A phenylalanine on one of the target's helices, with hydrophobic side chains from nearby strands and loops around it, marks the site studied here. The target is a bacterial SnoaL-like domain-containing protein, and the binder is a helical minibinder of 71 residues. All structures and binding effects below are computed rather than measured, so they may be mistaken.

Target sequence: MNNIQAKQFIDALYTAVDNKDLNFLEGVLADNVKFRIGNYPLIDNKAAVLDANRQFFSSIHSMSHRIDKISHTSNTLWCNGSVDYVRLDGSEHSANFATQLTIEQQKIVDYLVYADLSEL

Starting binder: NNDSKQAQAILAFLLFIMLLMMPKKDSKKLKKAKEILKELKEAQKDPNMSEAEAKKLFDDKLERYKKIVAQ

This is the structural model for those sequences.
């Protein structure tokens, strides 16, 4: 994967997430995906990850990711940036994050988000 | 065992969602939301919960939580 392909994939992923697009996630998650946010434990199967994200999407009004930097080595993609959330009550929260994506056979097998969640 | 490990991961993700959803503009809603959060923290103390039990608990508590914060 070259730098352009890595950027296109990360941009597509976060566009889909911002649009709450579960069909995109269904298409790109591997059956054995490992999903983690912050220090919360891993969810380690596609059905559970999709169910968790479905409920997460219905639990917020909106989110908007800004990607600052992308890098990749072989099949491992990294990005960092910030996300702005609007809660269902209209209040806002922002967080900085970094994400590791590991890609096998054009599917995400690692979806690991590193963020400070102490001030939610 | 993997079943109870996944149950804890599911409950932890529910905690993440509840904290992110925590109402900030309505103290009455905030108090009600914190009551459900306490219920979740008690449920997390069960080391023997199955993944299926955790999914049911996740759905049931999140539904109640949404009704409070979206009112």
């Amino acid at each position: 994967m070259n730098n352009i392909q890595a950027k296109q994939f990360i941009d597509a992923l976060y566009t889909a997430v911002d649009n709450k697009d579960l069909n995109f996630l269904e298409g790109v998650l591997a059956d054995n995906v490992k999903f983690r946010i912050g220090n919360y434990p891993l969810i380690d199967n596609k059905a559970a990850v999709l169910d968790a994200n479905r409920q997460f999407f219905s639990s917020i009004h909106s989110m908007s990711h800004r990607i600052d930097k992308i890098s990749h080595t072989s099949n491992t993609l990294w990005c960092n940036g910030s996300v702005d959330y609007v809660r269902l009550d209209g209040s806002e929260h922002s967080a900085n994050f970094a994400t590791q994506l590991t890609i096998e056979q054009q599917k995400i097998v690692d979806y690991l988000v590193y963020a400070d969640l102490s001030e939610l | 065992n993997n079943d109870s490990k996944q149950a804890q991961a599911i409950l932890a993700f529910l905690l993440f969602i509840m904290l992110l959803m925590m109402p900030k503009k309505d103290s009455k809603k905030l108090k009600k939301a914190k009551e459900i959060l306490k219920e979740l923290k008690e449920a997390q103390k069960d080391p023997n919960m199955s993944e299926a039990e955790a999914k049911k608990l996740f759905d049931d508590k999140l539904e109640r939580y949404k009704k409070i914060v979206a009112q």

That phenylalanine is the target's F56. The binder's first helix lies across it, the following loop meets the target's R87, D89 and S91, and the third helix runs beside the target's Q55. Each mutant is made from, and compared with, the best design so far, called the parent. Substitutions are always in the binder.

## L20Y and K66T

Is L20Y with K66T bad news for binding? Yes, predicted binding suffers badly. In the parent, L20 on the first helix nestles among the target's F56, I60 and Y85, while K66 on the third helix hydrogen-bonds to the target's Q55 and S58. The mutant has no reliable predicted placement on the target. Tyrosine may crowd the leucine's niche, and threonine may be too short to replace lysine, but the pair cannot separate these effects. Neither is kept.

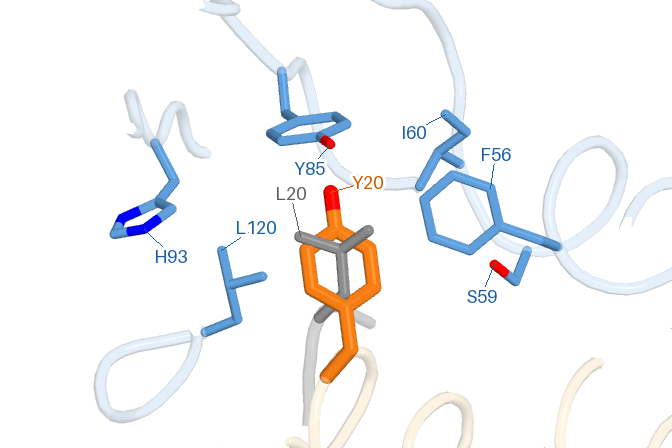
L20Y near the target's F56, I60 and Y85, with the old side chain in gray, the new one in orange and target residues in blue. In every panel, a dashed line is a polar contact in that particular model; some don't hold up in repeat predictions, and the text doesn't count them.

## K55L and F58M

Tighter or looser binding after K55L and F58M? Much tighter, by prediction. Both sit on the third helix. K55 has no lasting contact with the target, and L55 only grazes its D51. F58 rests against the target's Q55, whereas M58 reaches A52 as well. Elsewhere, binder N2 gains a hydrogen bond to target D44, binder Q6 meets target I43, and binder D59 forms a salt bridge with target R54. Flexible methionine may let the helix settle better than a rigid ring does, though neither substitution can be credited alone. This mutant becomes the parent.

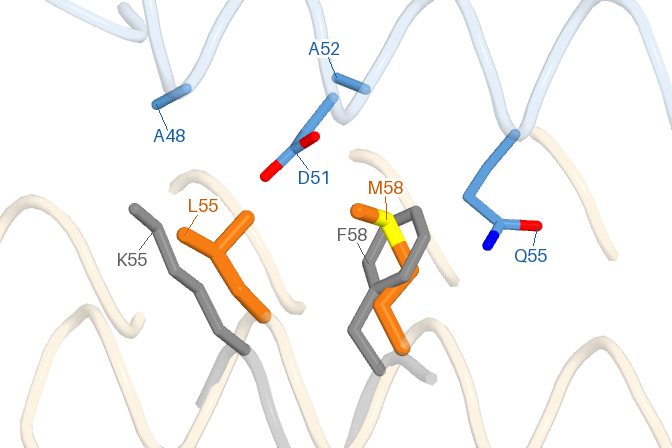
F58M and K55L beside the target's A48, D51, A52 and Q55.

## K24Y

What is the verdict on K24Y? Strongly detrimental, the prediction says. K24, in the loop after the first helix, lies against the target's R87 and S91 and makes a backbone hydrogen bond to D89. Removing a positive charge next to R87 might seem helpful, yet no convincing complex emerges with tyrosine. Perhaps the loop needs a slender, flexible side chain to hold its backbone in position. K24 stays.

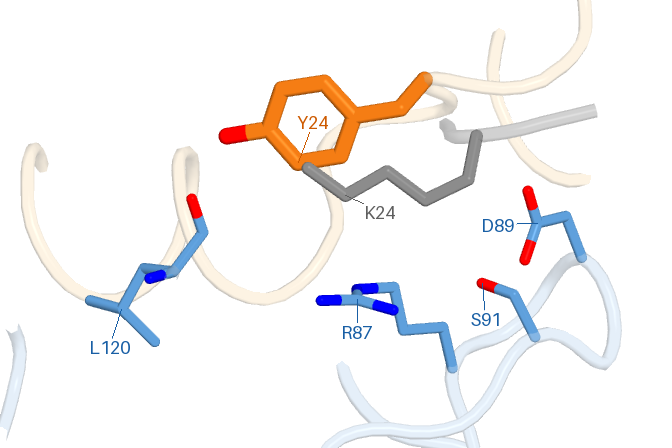
K24Y laid onto the parent's pose, with the target's R87, D89, S91 and L120.

## F13D

Does F13D spell trouble for binding? Yes, the predicted loss is large. F13 projects from the first helix into a hydrophobic pocket lined by the target's F35, I37, I43, A52 and F56. With aspartate, the binder's position becomes uncertain. The likely reason is that a short, charged side chain leaves the pocket unfilled and must shed water without finding a compensating partner. The parent is unchanged.

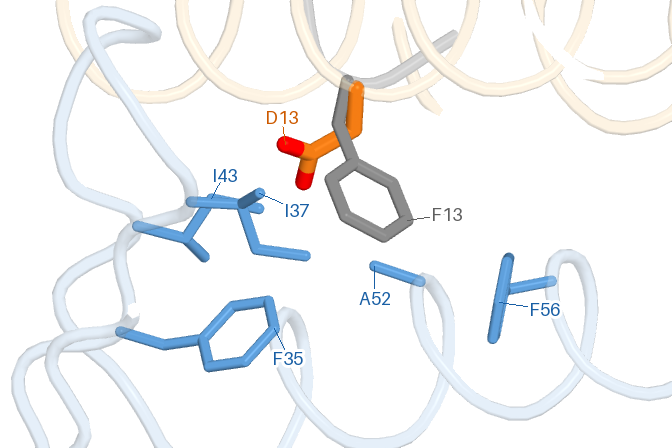
F13D laid onto the parent's pose, among the target's F35, I37, I43, A52 and F56.

## F16D

Is binding tighter or looser with F16D? Far looser, as computed. F16, a helical turn beyond F13, touches the target's I37, Y40, F56, L117 and L120. The aspartate mutant finds no dependable way to sit on the target. These aromatic and aliphatic neighbours suit a broad nonpolar ring and probably offer a carboxylate little. F16 is retained.

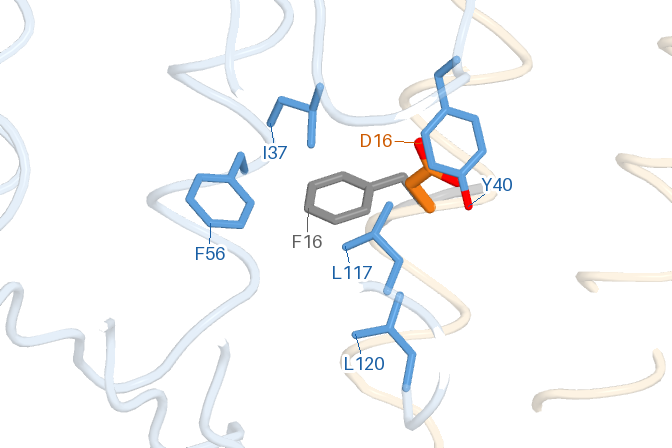
F16D laid onto the parent's pose, among the target's I37, Y40, F56, L117 and L120.

## I17G and V69Y

And the verdict on I17G with V69Y? Highly detrimental to predicted binding. I17 on the first helix leans on the target's Q55 and F56, and V69 near the end of the third helix touches the target's L88. The mutant yields no trustworthy complex. Glycine removes a side chain and tends to destabilize helices, while tyrosine adds considerable bulk, so either or both could be responsible. Both are dropped.

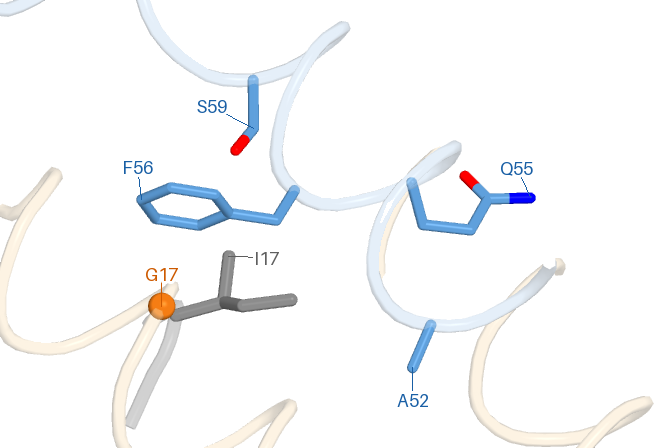
I17G beside the target's A52, Q55, F56 and S59.

## F13Y and M22H

Are F13Y and M22H bad news for binding? Yes, it is predicted to fall sharply. F13 occupies the pocket around the target's F35 and I43, whereas M22 in the binder's loop only brushes the target's R87. No clear binding arrangement survives. A hydroxyl forced into a nonpolar pocket is a plausible cause, but histidine could also disturb the loop, and neither is tested alone. The parent stands.

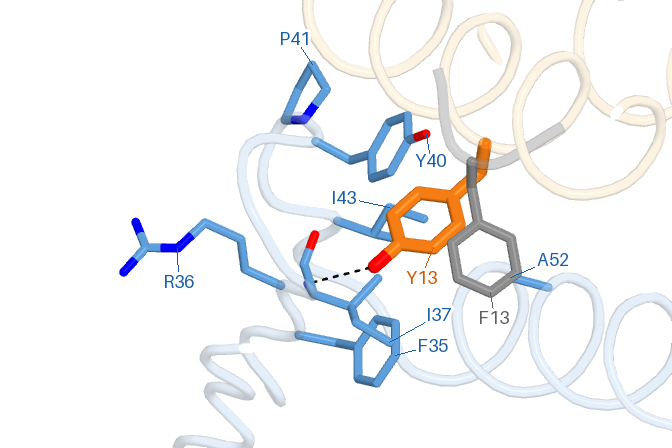
F13Y with the target's F35, I37, I43, A52 and neighbouring residues.

## N2H

Tighter or looser after N2H? Neither, really, as predicted binding is about the same. N2, at the start of the first helix, hydrogen-bonds to the target's D44. Histidine keeps that bond and also rests against D44. Both side chains can donate a hydrogen bond, which may explain why they serve equally well. N2 is kept.

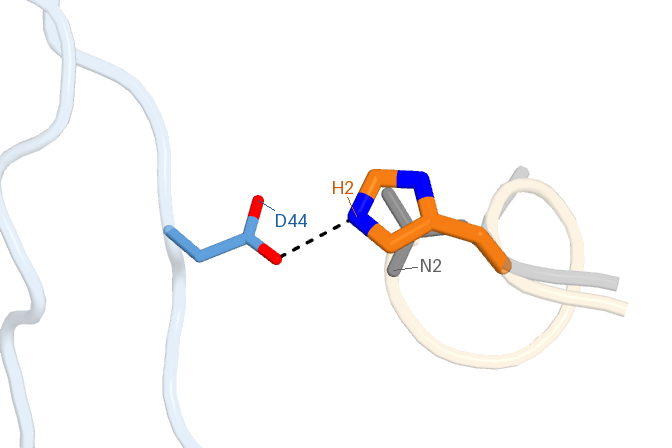
N2H next to the target's D44.

## M58V and K66A

What is the verdict on M58V with K66A? Very detrimental in the prediction. On the third helix, M58 lies against the target's A52 and Q55, but V58 only skims D51 and Q55. Binder K66 hydrogen-bonds to the target's Q55 and S58 and touches S59, while A66 makes no stable contact. The first helix suffers too, as binder A12, F13 and L19 lose the target's Y40, F56 and L120, respectively. Shortening both side chains may unsettle the whole binder, though their shares are unknown. Neither is carried forward.

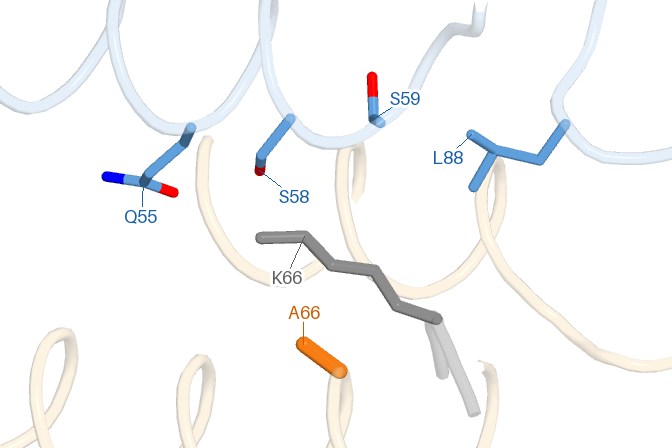
K66A near the target's Q55, S58, S59 and L88.

## Q6M

Is Q6M bad news for binding? Yes, modelled binding drops steeply. Q6, early in the first helix, hydrogen-bonds to the backbone of the target's L42 and D44 while lying against I43 and D44. Methionine preserves the close contact but loses the hydrogen bonds. Binder N2 also lets go of target D44, and binder A12 and L20 lose target Y40 and I60. Since the side chains are similar in size, glutamine's amide is probably what secures this end of the helix. Q6 stays.

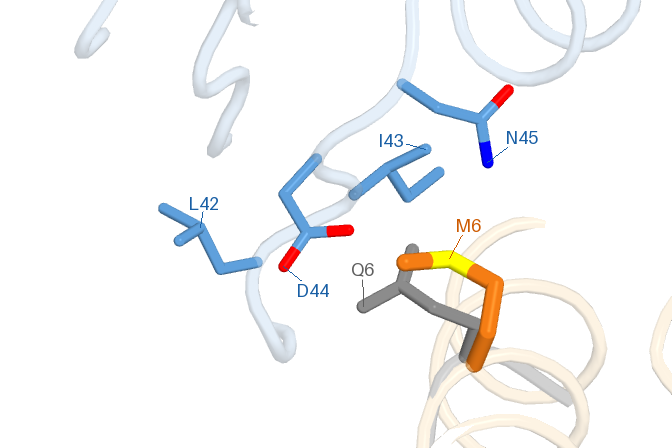
Q6M beside the target's L42, I43, D44 and N45.

## L19I and L20I

Tighter or looser binding with L19I and L20I? Looser, according to the prediction. At the end of the first helix, I19 touches the target's L120 just as L19 does. I20 keeps the target's Y85 and L120 and the backbone hydrogen bond to R87, but loses F56 and I60. Binder M21 picks up I60, while binder A12, F16 and K66 lose their links to target Y40, L120 and Q55, respectively. Isoleucine branches closer to the backbone and may fit position 20 less well, though position 19 could contribute. Both leucines remain.

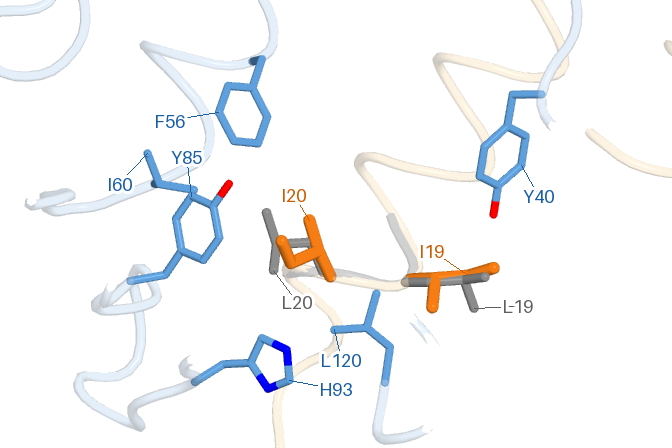
L20I and L19I near the target's F56, I60, Y85 and L120.

## L20Y

The verdict on L20Y by itself? Severely detrimental, as computed. The parent's L20 sits among the target's F56, I60, Y85 and L120, with its backbone bonded to R87. Tyrosine again leaves the binder without a credible placement, so it can do this without K66T. The niche appears too confined for a long ring with a polar tip. L20 is retained.

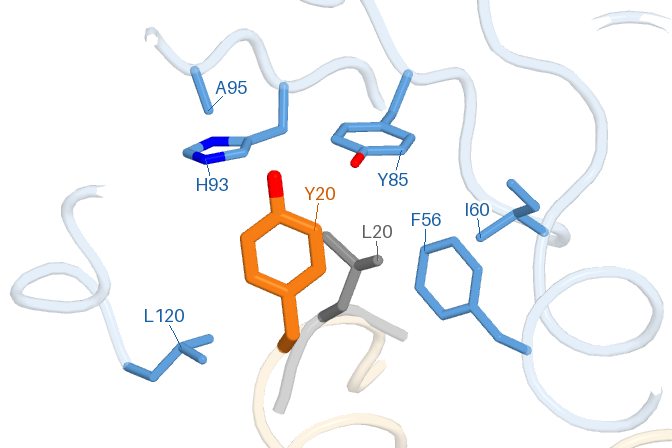
L20Y among the target's F56, I60, Y85, H93, A95 and L120.

## D59K

Does D59K mean bad news for binding? Yes, predicted binding is much weaker. Binder D59, on the third helix, forms a salt bridge with the target's R54 and a hydrogen bond with Q55. With lysine, no well-defined complex is found. Reversing the charge likely turns attraction to R54 into repulsion and may also cost the bond to Q55. The aspartate stays.

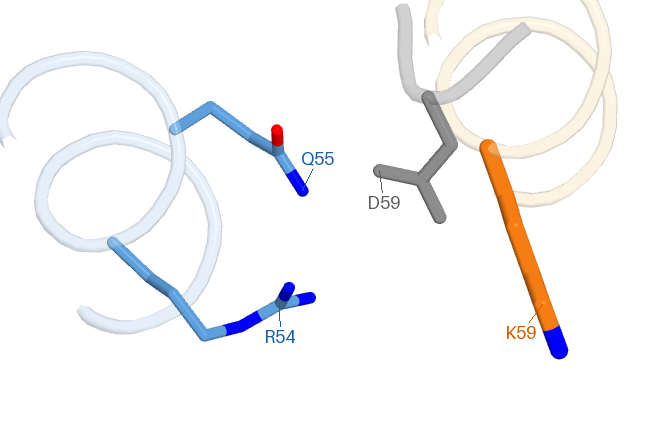
D59K beside the target's R54 and Q55.

## A12L

Is binding tighter or looser after A12L? Neither, as the prediction hardly moves. A12 on the first helix touches the target's Y40 and P41, while leucine touches only P41. Binder L20 also loses target I60, and binder K66 its hydrogen bond to target Q55. There seems to be room for a larger side chain, but leucine gains nothing from it. The parent is unchanged.

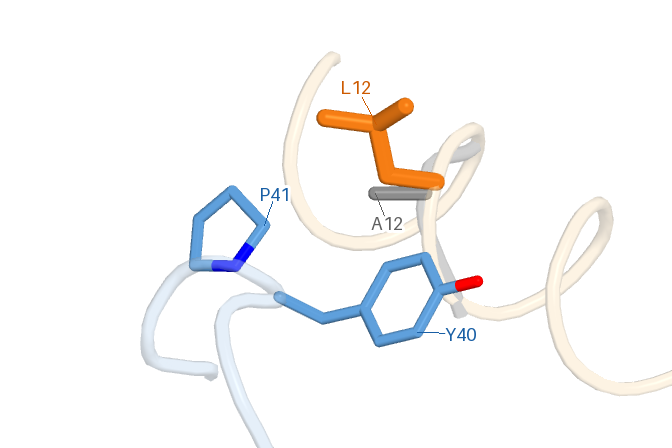
A12L next to the target's Y40 and P41.

## F16H and L55P

What is the verdict on F16H with L55P? Strongly detrimental to expected binding. F16 fills the hydrophobic patch around the target's I37, Y40 and L117, while binder L55 has only a glancing contact with target D51. The mutant cannot be placed with any certainty. Histidine is smaller and more polar than phenylalanine, and proline can break the third helix, so either could explain the loss. Neither is kept.

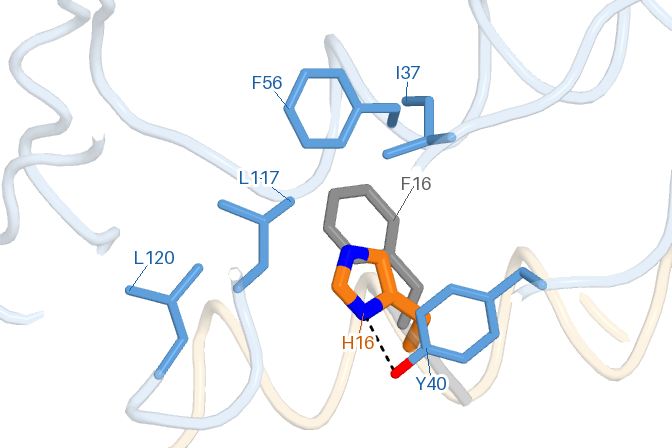
F16H among the target's I37, Y40, F56, L117 and L120.

## A12F

Is A12F bad news for binding? No, good news: predicted binding rises. Like alanine, F12 touches the target's Y40 and P41, and binder I10 now reaches target I43. A flat ring may cover the tyrosine and proline better than alanine or leucine can, which would explain why bulk alone does not help. The gain comes despite losing the salt bridge from binder D59 to target R54 and the hydrogen bond from binder K66 to target Q55, so neither appears essential. This mutant becomes the parent.

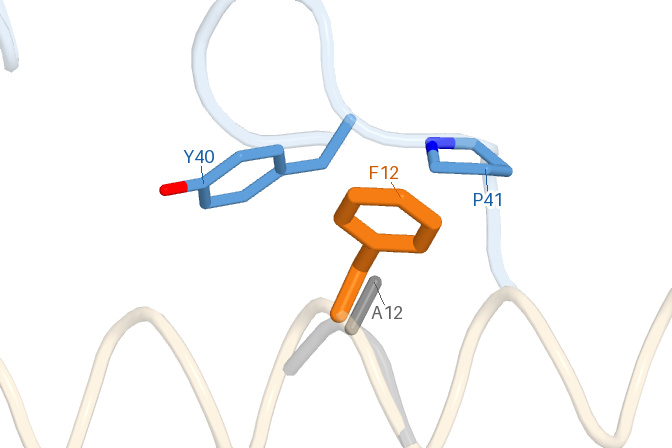
A12F next to the target's Y40 and P41.

## L62V

Tighter or looser binding after L62V? Tighter, by prediction. L62 on the third helix rests against the target's Q55, and V62 does the same. The smaller side chain may sit more comfortably there, but the contacts do not explain the gain. The substitution is kept.

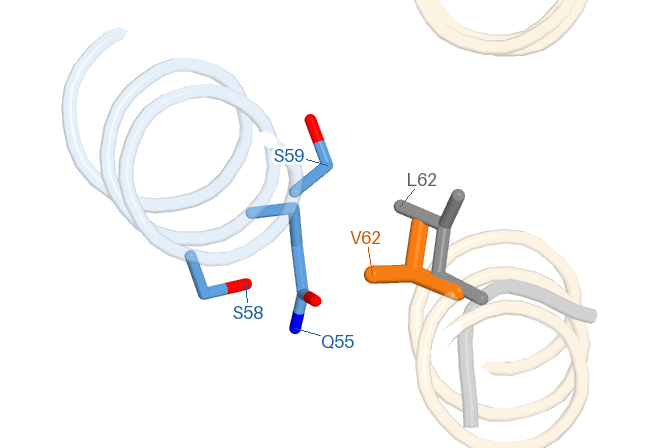
L62V near the target's Q55, S58 and S59.

## What this target wants

The best design overall carries A12F, K55L, F58M and L62V, and is predicted to bind far better than the starting binder.

Final binder: NNDSKQAQAILFFLLFIMLLMMPKKDSKKLKKAKEILKELKEAQKDPNMSEAEALKLMDDKVERYKKIVAQ

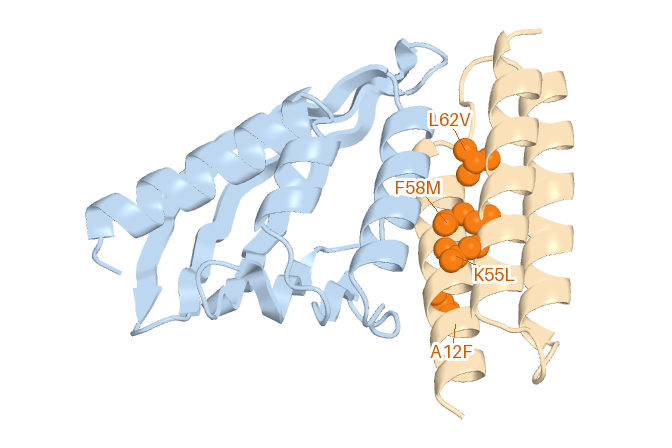
The final complex, with the target in pale blue, the binder in pale orange and the side chains that differ from the start as orange spheres.

The predictions favor a hydrophobic face on the binder's first helix, with phenylalanine at 13 and 16 and leucine at 20 gathered around the target's F56. Phenylalanine at binder position 12 extends that face over the target's Y40 and P41. At one end, binder Q6 supplies an amide for the backbone of the target's L42 and D44, and either asparagine or histidine at position 2 can bond to D44. At the other, the loop does better with lysine than tyrosine at 24, beside the target's R87 and D89.

On the binder's third helix, the predictions favor leucine at 55 together with methionine at 58, aspartate at 59 and valine at 62, all facing the target helix that carries D51, A52 and Q55.

They argue against aspartate at binder position 13 or 16, tyrosine at 20 or 24, methionine at 6 and lysine at 59. Glycine at 17, proline at 55, more polar rings at 13 or 16, isoleucines at 19 and 20, and shorter side chains at 58 and 66 also look risky, though that evidence comes only from paired substitutions.